Q: What chemical problem does this site on a toxin from the Rhizobium/Agrobacterium group pose?

A: It is a mostly helical surface where aromatic side chains lie among charged ones, so a binder has to cover greasy patches while accommodating charges of both signs. None of these binders has been made or tested; structures and binding effects alike are predictions.

Q: Here is the target: MNFWKKCIANMSGEAKGYKLAPRARRDLAEIWRYTFETWSLAQADAYYGDIISTVQAIASGRKRGKPIDQIHQGYLTCSCGSHWIVYRQRGAQVVIIRILHQRMNLSRHL

And here is the starting minibinder, of 64 residues: QYNTIPLRLILDGDEVTADFDEKYLIATAFDKNDRLIRMPIFEDEKAGEGIAYNGERVPFRIIQ

Folding the sequences together gives this model.
Amino acid sequence: MNFWKKCIANMSGEAKGYKLAPRARRDLAEIWRYTFETWSLAQADAYYGDIISTVQAIASGRKRGKPIDQIHQGYLTCSCGSHWIVYRQRGAQVVIIRILHQRMNLSRHL
Amino acid sequence: QYNTIPLRLILDGDEVTADFDEKYLIATAFDKNDRLIRMPIFEDEKAGEGIAYNGERVPFRIIQ
Repeated sequence: MNFWKKCIANMSGEAKGYKLAPRARRDLAEIWRYTFETWSLAQADAYYGDIISTVQAIASGRKRGKPIDQIHQGYLTCSCGSHWIVYRQRGAQVVIIRILHQRMNLSRHL
Repeated sequence: QYNTIPLRLILDGDEVTADFDEKYLIATAFDKNDRLIRMPIFEDEKAGEGIAYNGERVPFRIIQ
């Protein structure tokens, strides 16, 4: 149905209000794999889900990160678990740039 | 950093190159909805269902 297809498209693209940069996709996959190997499949899925929920909260305006202009002009960070979600706002769209462990030096990885 | 090899497959109708982990026999790729899909790879089977983090299943087929 046209309505159903529109709903799916909105959820997967413009409607969700965020986009994962290629490097952020790789960060997520590595986080999932590390959690899977270290703990369990269930914990990997749960933590991945937590990160996606935080990204969705950023995109919806329910969460706002801290500007890190001193490191990279226009970037913001928001925490989730042991990671920083590094993003920028581009109009109505949030672009997730990186998802980095909080022990990492942001200036070296941005 | 993990040791994976590329594995070409059709994921939910789209051709993608997945990262195949030979140690755990699992491939991963992002689907058309930007979700990480895990795909258990069985030696004797060239098709199956991938699983998203929320438990949703998507079909896949290995390209030979």

How do they meet?

A: The binder's Leu36, Arg38 and Tyr53 gather around the target's Trp32 and Tyr48, while its Tyr2 and Tyr24 lie against target Glu37. Binder Asp21, Asp34 and Arg38 form salt bridges with target Arg33, Arg25 and Asp45, respectively.

Q: Taking that binder as the current lead, classify phenylalanine in place of Leu36 with glutamate in place of Tyr53: enhancing, neutral or detrimental?

A: Strongly detrimental, by prediction. Leu36, on the fourth strand, touches target Ala29, Trp32 and Tyr48, and loop residue Tyr53 covers target Tyr48, Gly49 and Ile52. The candidate has no reliable bound structure. A carboxylate may suit that nonpolar patch poorly, but the two substitutions cannot be separated here.

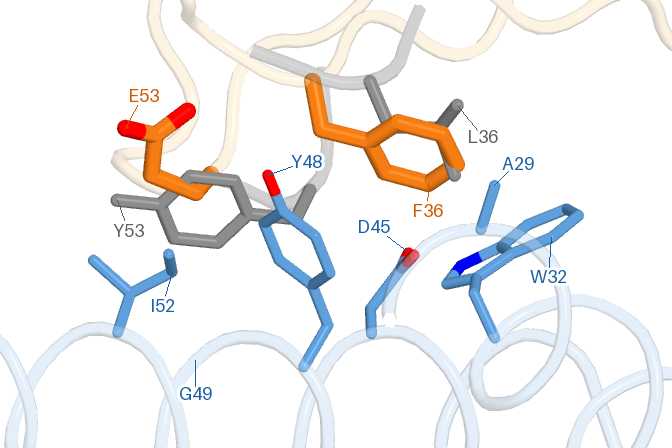
Phenylalanine in place of Leu36 and glutamate in place of Tyr53 near target Trp32, Tyr48 and Ile52, with old side chains gray, new ones orange and target residues blue. Here and below, any dashes link polar atoms that lie close in one sampled model; the text counts only contacts that most of the models share.

Q: Which way does affinity move with glycine in place of Asp44?

A: It is predicted to stay about where it is. Neither residue makes lasting contact with the target from this loop, and Asp44 stays.

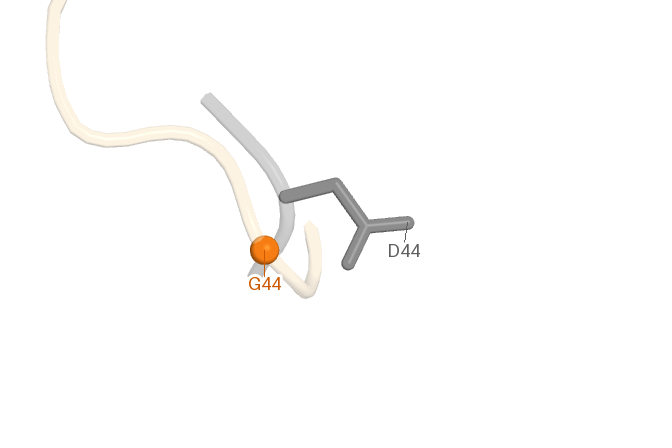
Glycine in place of Asp44, with no target residue close enough to draw.

Q: Would lysine in place of Glu49, with phenylalanine in place of Tyr53, hurt binding?

A: Yes, it's predicted to hurt badly, leaving no dependable docking. Glu49, on the fifth strand, has no stable target partner, and Tyr53 loses only its hydroxyl. Either the charge reversal or the missing hydroxyl could be responsible.

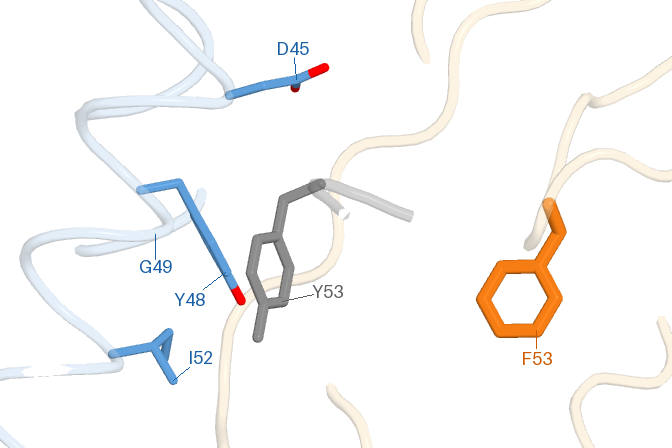
Phenylalanine in place of Tyr53, overlaid on the earlier pose near target Tyr48, Gly49 and Ile52.

Q: Tell me plainly whether methionine in place of Phe30 helps or harms.

A: It harms predicted binding greatly. Phe30, on the third strand, rests against target Arg25, whereas the methionine candidate cannot be placed with confidence. A flat ring probably supports the arginine better than a flexible chain does.

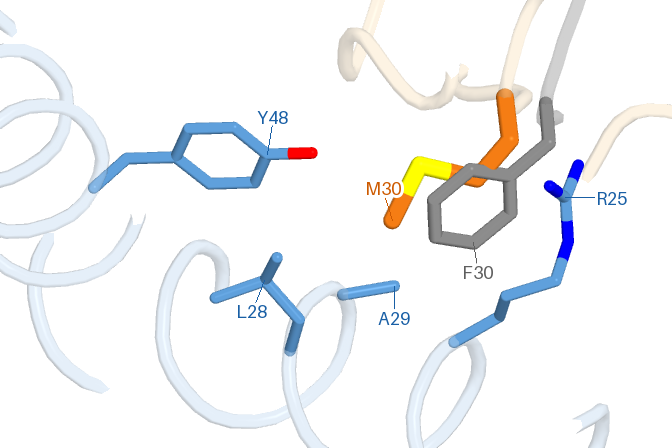
Methionine in place of Phe30, near target Arg25, Leu28 and Ala29.

Q: What verdict would you give glutamine in place of Asp34 with arginine in place of Tyr53?

A: Unfavourable; modelled binding falls steeply. Asp34, on the fourth strand, touches target Leu20 and pairs with Arg25. Glutamine removes that negative charge, while arginine brings a positive one to a largely nonpolar patch. Either could explain why no convincing complex emerges.

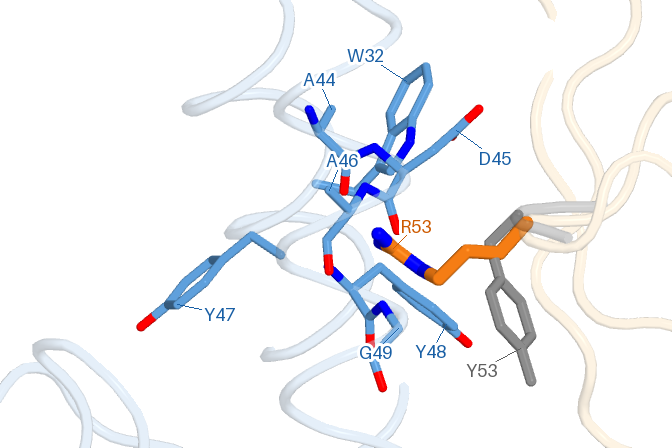
Arginine in place of Tyr53, overlaid on the earlier pose near target Asp45, Tyr48 and Gly49.

Q: How would you classify tryptophan in place of Tyr2?

A: Strongly enhancing, in the prediction, and this becomes the current lead. From its loop, tyrosine touches target Arg33, Tyr34 and Glu37; tryptophan lies against target Trp32, Arg33 and Phe36. The larger ring plausibly fits these aromatic neighbours better. Nearby, binder Asp19 takes over the bridge to Arg33 from Asp21, which no longer sits close to the like charge of target Glu37. The binder's Tyr24 and the backbone of its Gln1 also gain hydrogen bonds to that glutamate.

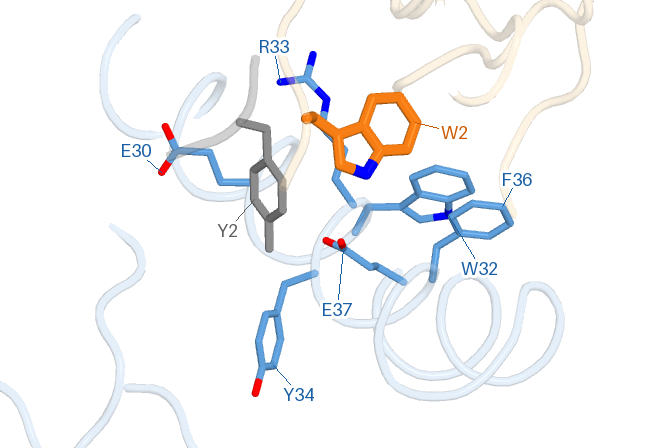
Tryptophan in place of Tyr2, near target Trp32, Arg33, Phe36 and Glu37.

Q: Where does affinity go with methionine in place of Arg38 and glycine in place of Tyr53?

A: Sharply downward, as computed. Arg38, on the fourth strand, lies against target Trp32 and Leu41 and pairs with Asp45, which binder Tyr53 now also touches. The candidate's placement is uncertain. It gives up a charge and a ring together, so neither takes sole blame.

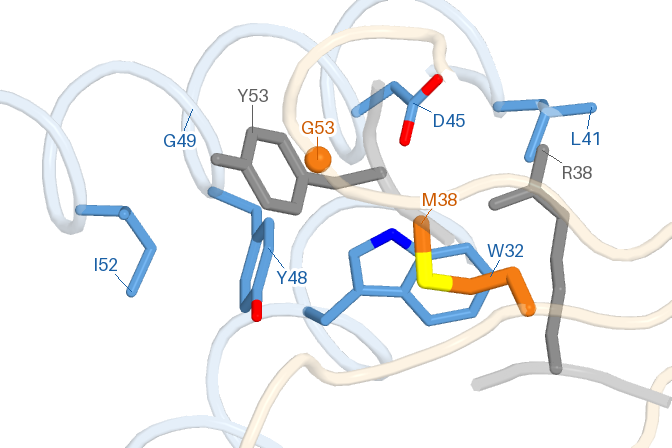
Methionine in place of Arg38 and glycine in place of Tyr53, near target Trp32, Asp45 and Tyr48.

Q: Would glutamate in place of Asn33, with tyrosine in place of Asp34, weaken the binder's hold?

A: Yes, a large loss is expected. Loop residue Asn33 only grazes target Lys16, while Asp34 bridges to both that lysine and target Arg25. The new contacts are unresolved, but tyrosine cannot form those salt bridges. That is a plausible cause, though the glutamate may contribute.

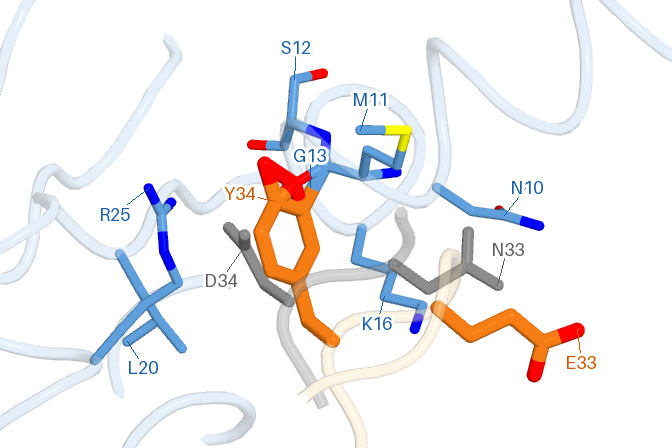
Glutamate in place of Asn33 and tyrosine in place of Asp34, near target Lys16, Leu20 and Arg25.

Q: Does phenylalanine in place of Leu36, on its own, help or harm?

A: It helps predicted binding and joins Trp2 in the current lead. The ring meets the same target residues, Ala29, Trp32 and Tyr48, and perhaps fills the space between them better. The gain comes despite losing a backbone hydrogen bond to Tyr48 and binder Phe30's contact with Ala29. This casts suspicion on Glu53 in the earlier pairing, although that candidate also lacks Trp2.

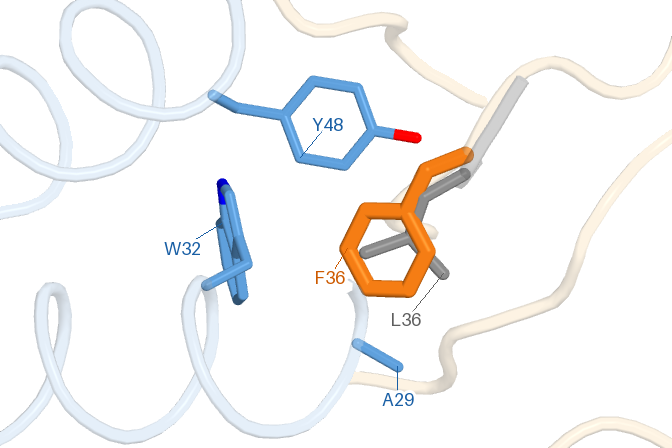
Phenylalanine in place of Leu36, near target Ala29, Trp32 and Tyr48.

Q: What is your verdict on proline in place of Arg38?

A: Unfavourable; computed binding drops a long way. Proline still touches target Trp32 but loses Leu41 and the bridge to Asp45, and binder Tyr53 leaves Asp45 too. New hydrogen bonds to target Tyr48 and Gln56 apparently cannot compensate. Proline may also strain the strand.

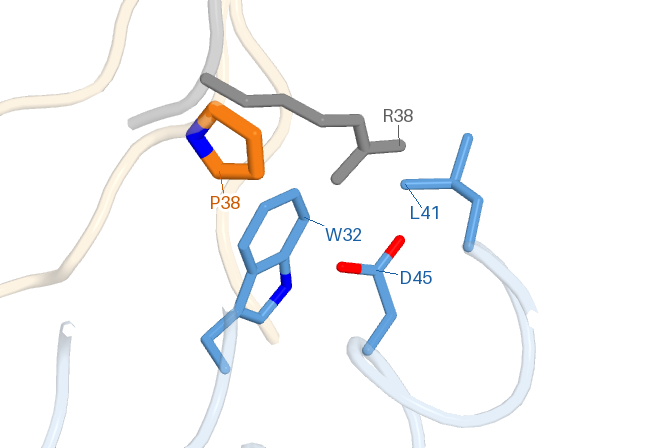
Proline in place of Arg38, near target Trp32, Leu41 and Asp45.

Q: Is valine in place of Ile26 enhancing, neutral or detrimental?

A: Very detrimental, by prediction. Ile26 reaches from the third strand to the target's Phe36, while valine makes no sustained contact. Both suit a strand, so being one carbon shorter seems to be what matters.

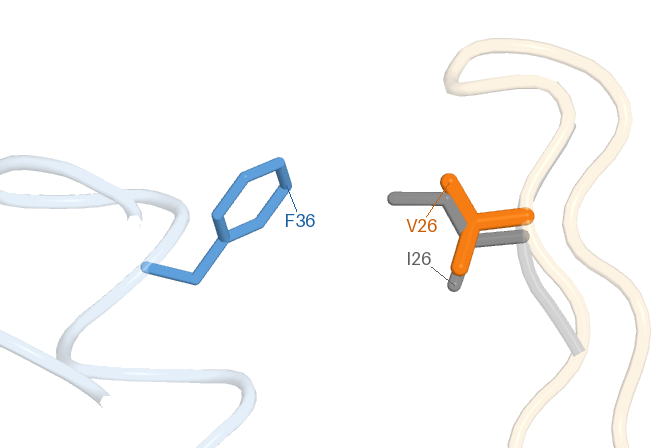
Valine in place of Ile26, near target Phe36.

Q: In which direction does tryptophan in place of Arg38 move affinity?

A: Far downward, in the model, with no trustworthy bound arrangement. Tryptophan offers ample packing surface, but it cannot replace the salt bridge to target Asp45 and may be too bulky beside target Trp32.

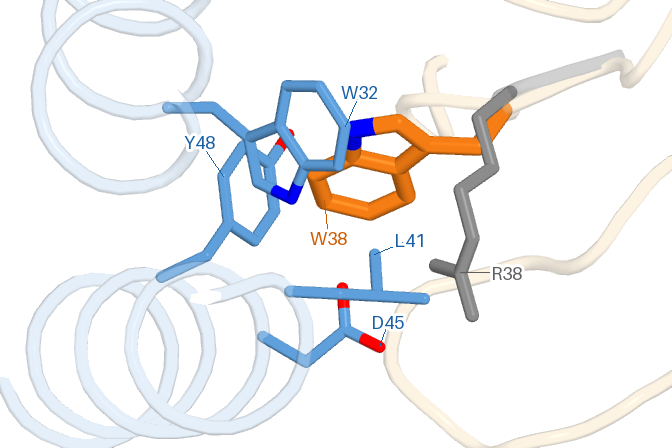
Tryptophan in place of Arg38, overlaid on the earlier pose near target Trp32, Leu41 and Asp45.

Q: Would asparagine in place of the binder's Phe36 hurt?

A: Yes, it's predicted to hurt severely. The ring covers target Ala29, Trp32 and Tyr48, and with asparagine the binder finds no clear seat. A small polar amide is probably a poor partner for that hydrophobic surface.

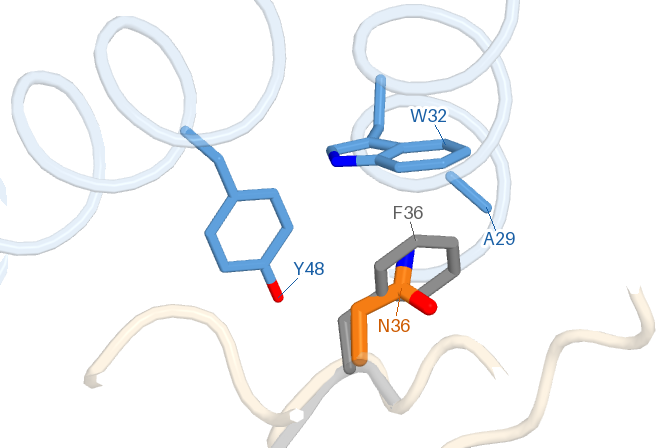
Asparagine in place of binder Phe36, overlaid on the earlier pose near target Ala29, Trp32 and Tyr48.

Q: Plainly, does methionine in place of Arg38 help or harm by itself?

A: It harms expected binding heavily, and the docking becomes unreliable. Methionine could mimic arginine's greasy stem against target Trp32 and Leu41, so the result suggests that the charged tip facing Asp45 matters.

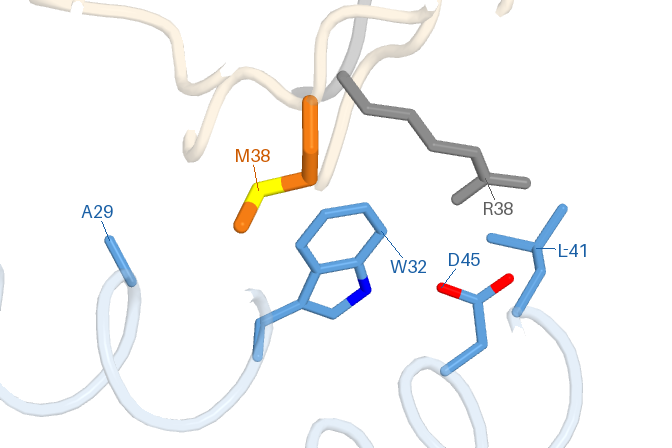
Methionine in place of Arg38, near target Trp32, Leu41 and Asp45.

Q: How do you judge glutamate in place of Asp34 with leucine in place of the binder's Phe36?

A: Unfavourably; predicted binding is much weaker. Glutamate keeps the bridge to target Arg25 and adds a hydrogen bond to the backbone of target Leu20. Leucine keeps the same packing partners and regains the backbone hydrogen bond to target Tyr48, while binder Tyr53 loses target Asp45. Giving up the ring probably costs something, but these contacts do not explain so large a fall.

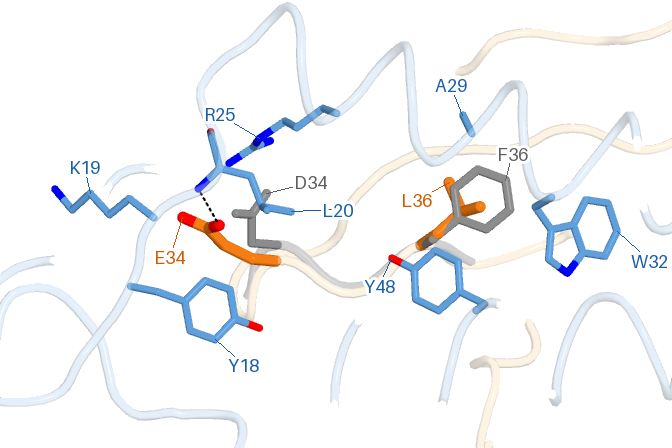
Glutamate in place of Asp34 and leucine in place of binder Phe36, near target Leu20, Arg25, Trp32 and Tyr48.

Q: Classify the effect of aspartate in place of Arg38.

A: Markedly detrimental, as modelled, with no credible complex. Aspartate is probably too short to cover target Trp32 and Leu41, and would be expected to repel the Asp45 that arginine attracts.

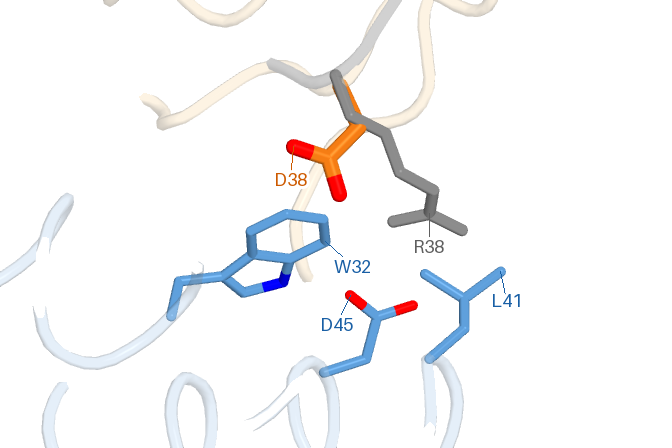
Aspartate in place of Arg38, overlaid on the earlier pose near target Trp32, Leu41 and Asp45.

Q: Which way does affinity move with glycine in place of Leu25 and serine in place of Phe42?

A: Upward, by prediction, and both enter the current lead. Position 25 is on the third strand and position 42 in a loop, and neither holds a contact with the target before or after. The contacts do not explain the gain, and neither substitution can be credited alone.

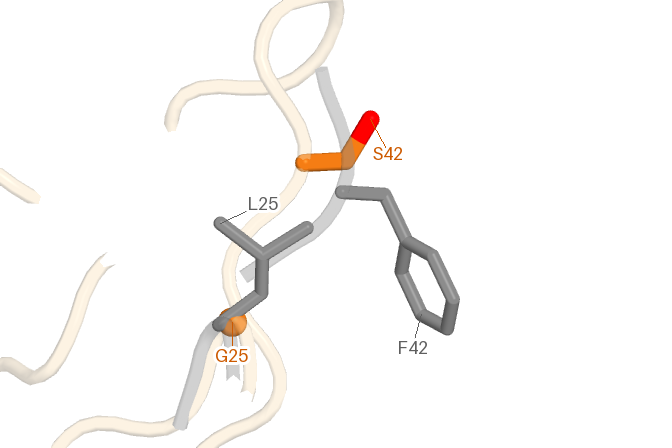
Glycine in place of Leu25 and serine in place of Phe42, with no target residue close enough to draw.

Q: Which design is best overall?

A: That last candidate, which is predicted to bind far better than the start. It carries Trp2, Gly25, Phe36 and Ser42, and reads: QWNTIPLRLILDGDEVTADFDEKYGIATAFDKNDRFIRMPISEDEKAGEGIAYNGERVPFRIIQ

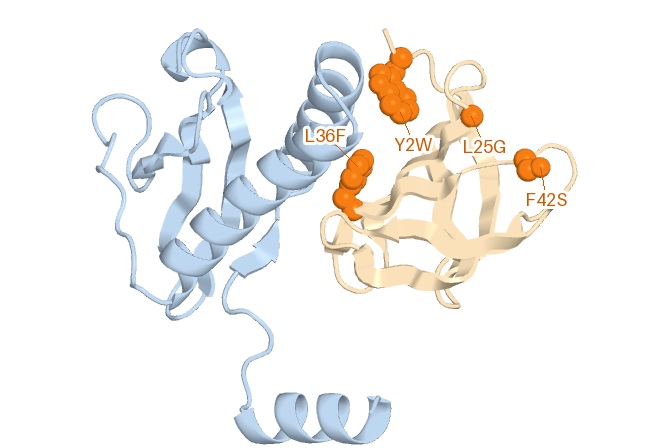
The whole final complex, with the target pale blue, the binder pale orange and side chains that differ from the start as orange spheres.

Q: So what does this target want from a binder?

A: The predictions favour large nonpolar side chains against its aromatic residues: tryptophan at binder position 2 beside target Trp32 and Phe36, phenylalanine at 36 against target Trp32 and Tyr48, and isoleucine at 26 reaching target Phe36. They also favour phenylalanine at 30 against target Arg25. Tyrosine at 53 looks worth keeping, though it changes only alongside other substitutions.

Around that packing, they favour complementary charges. The clearest case is binder Arg38 facing target Asp45, where proline, tryptophan, methionine and aspartate all fare much worse. Binder Asp34 pairs with target Lys16 and Arg25, and binder Asp19 with target Arg33, although neither is varied alone.

The predictions argue against removing or reversing those charges, shortening the packing side chains, or putting small polar groups against the aromatic patch. Even a substitution as mild as valine for isoleucine can carry a large predicted cost here.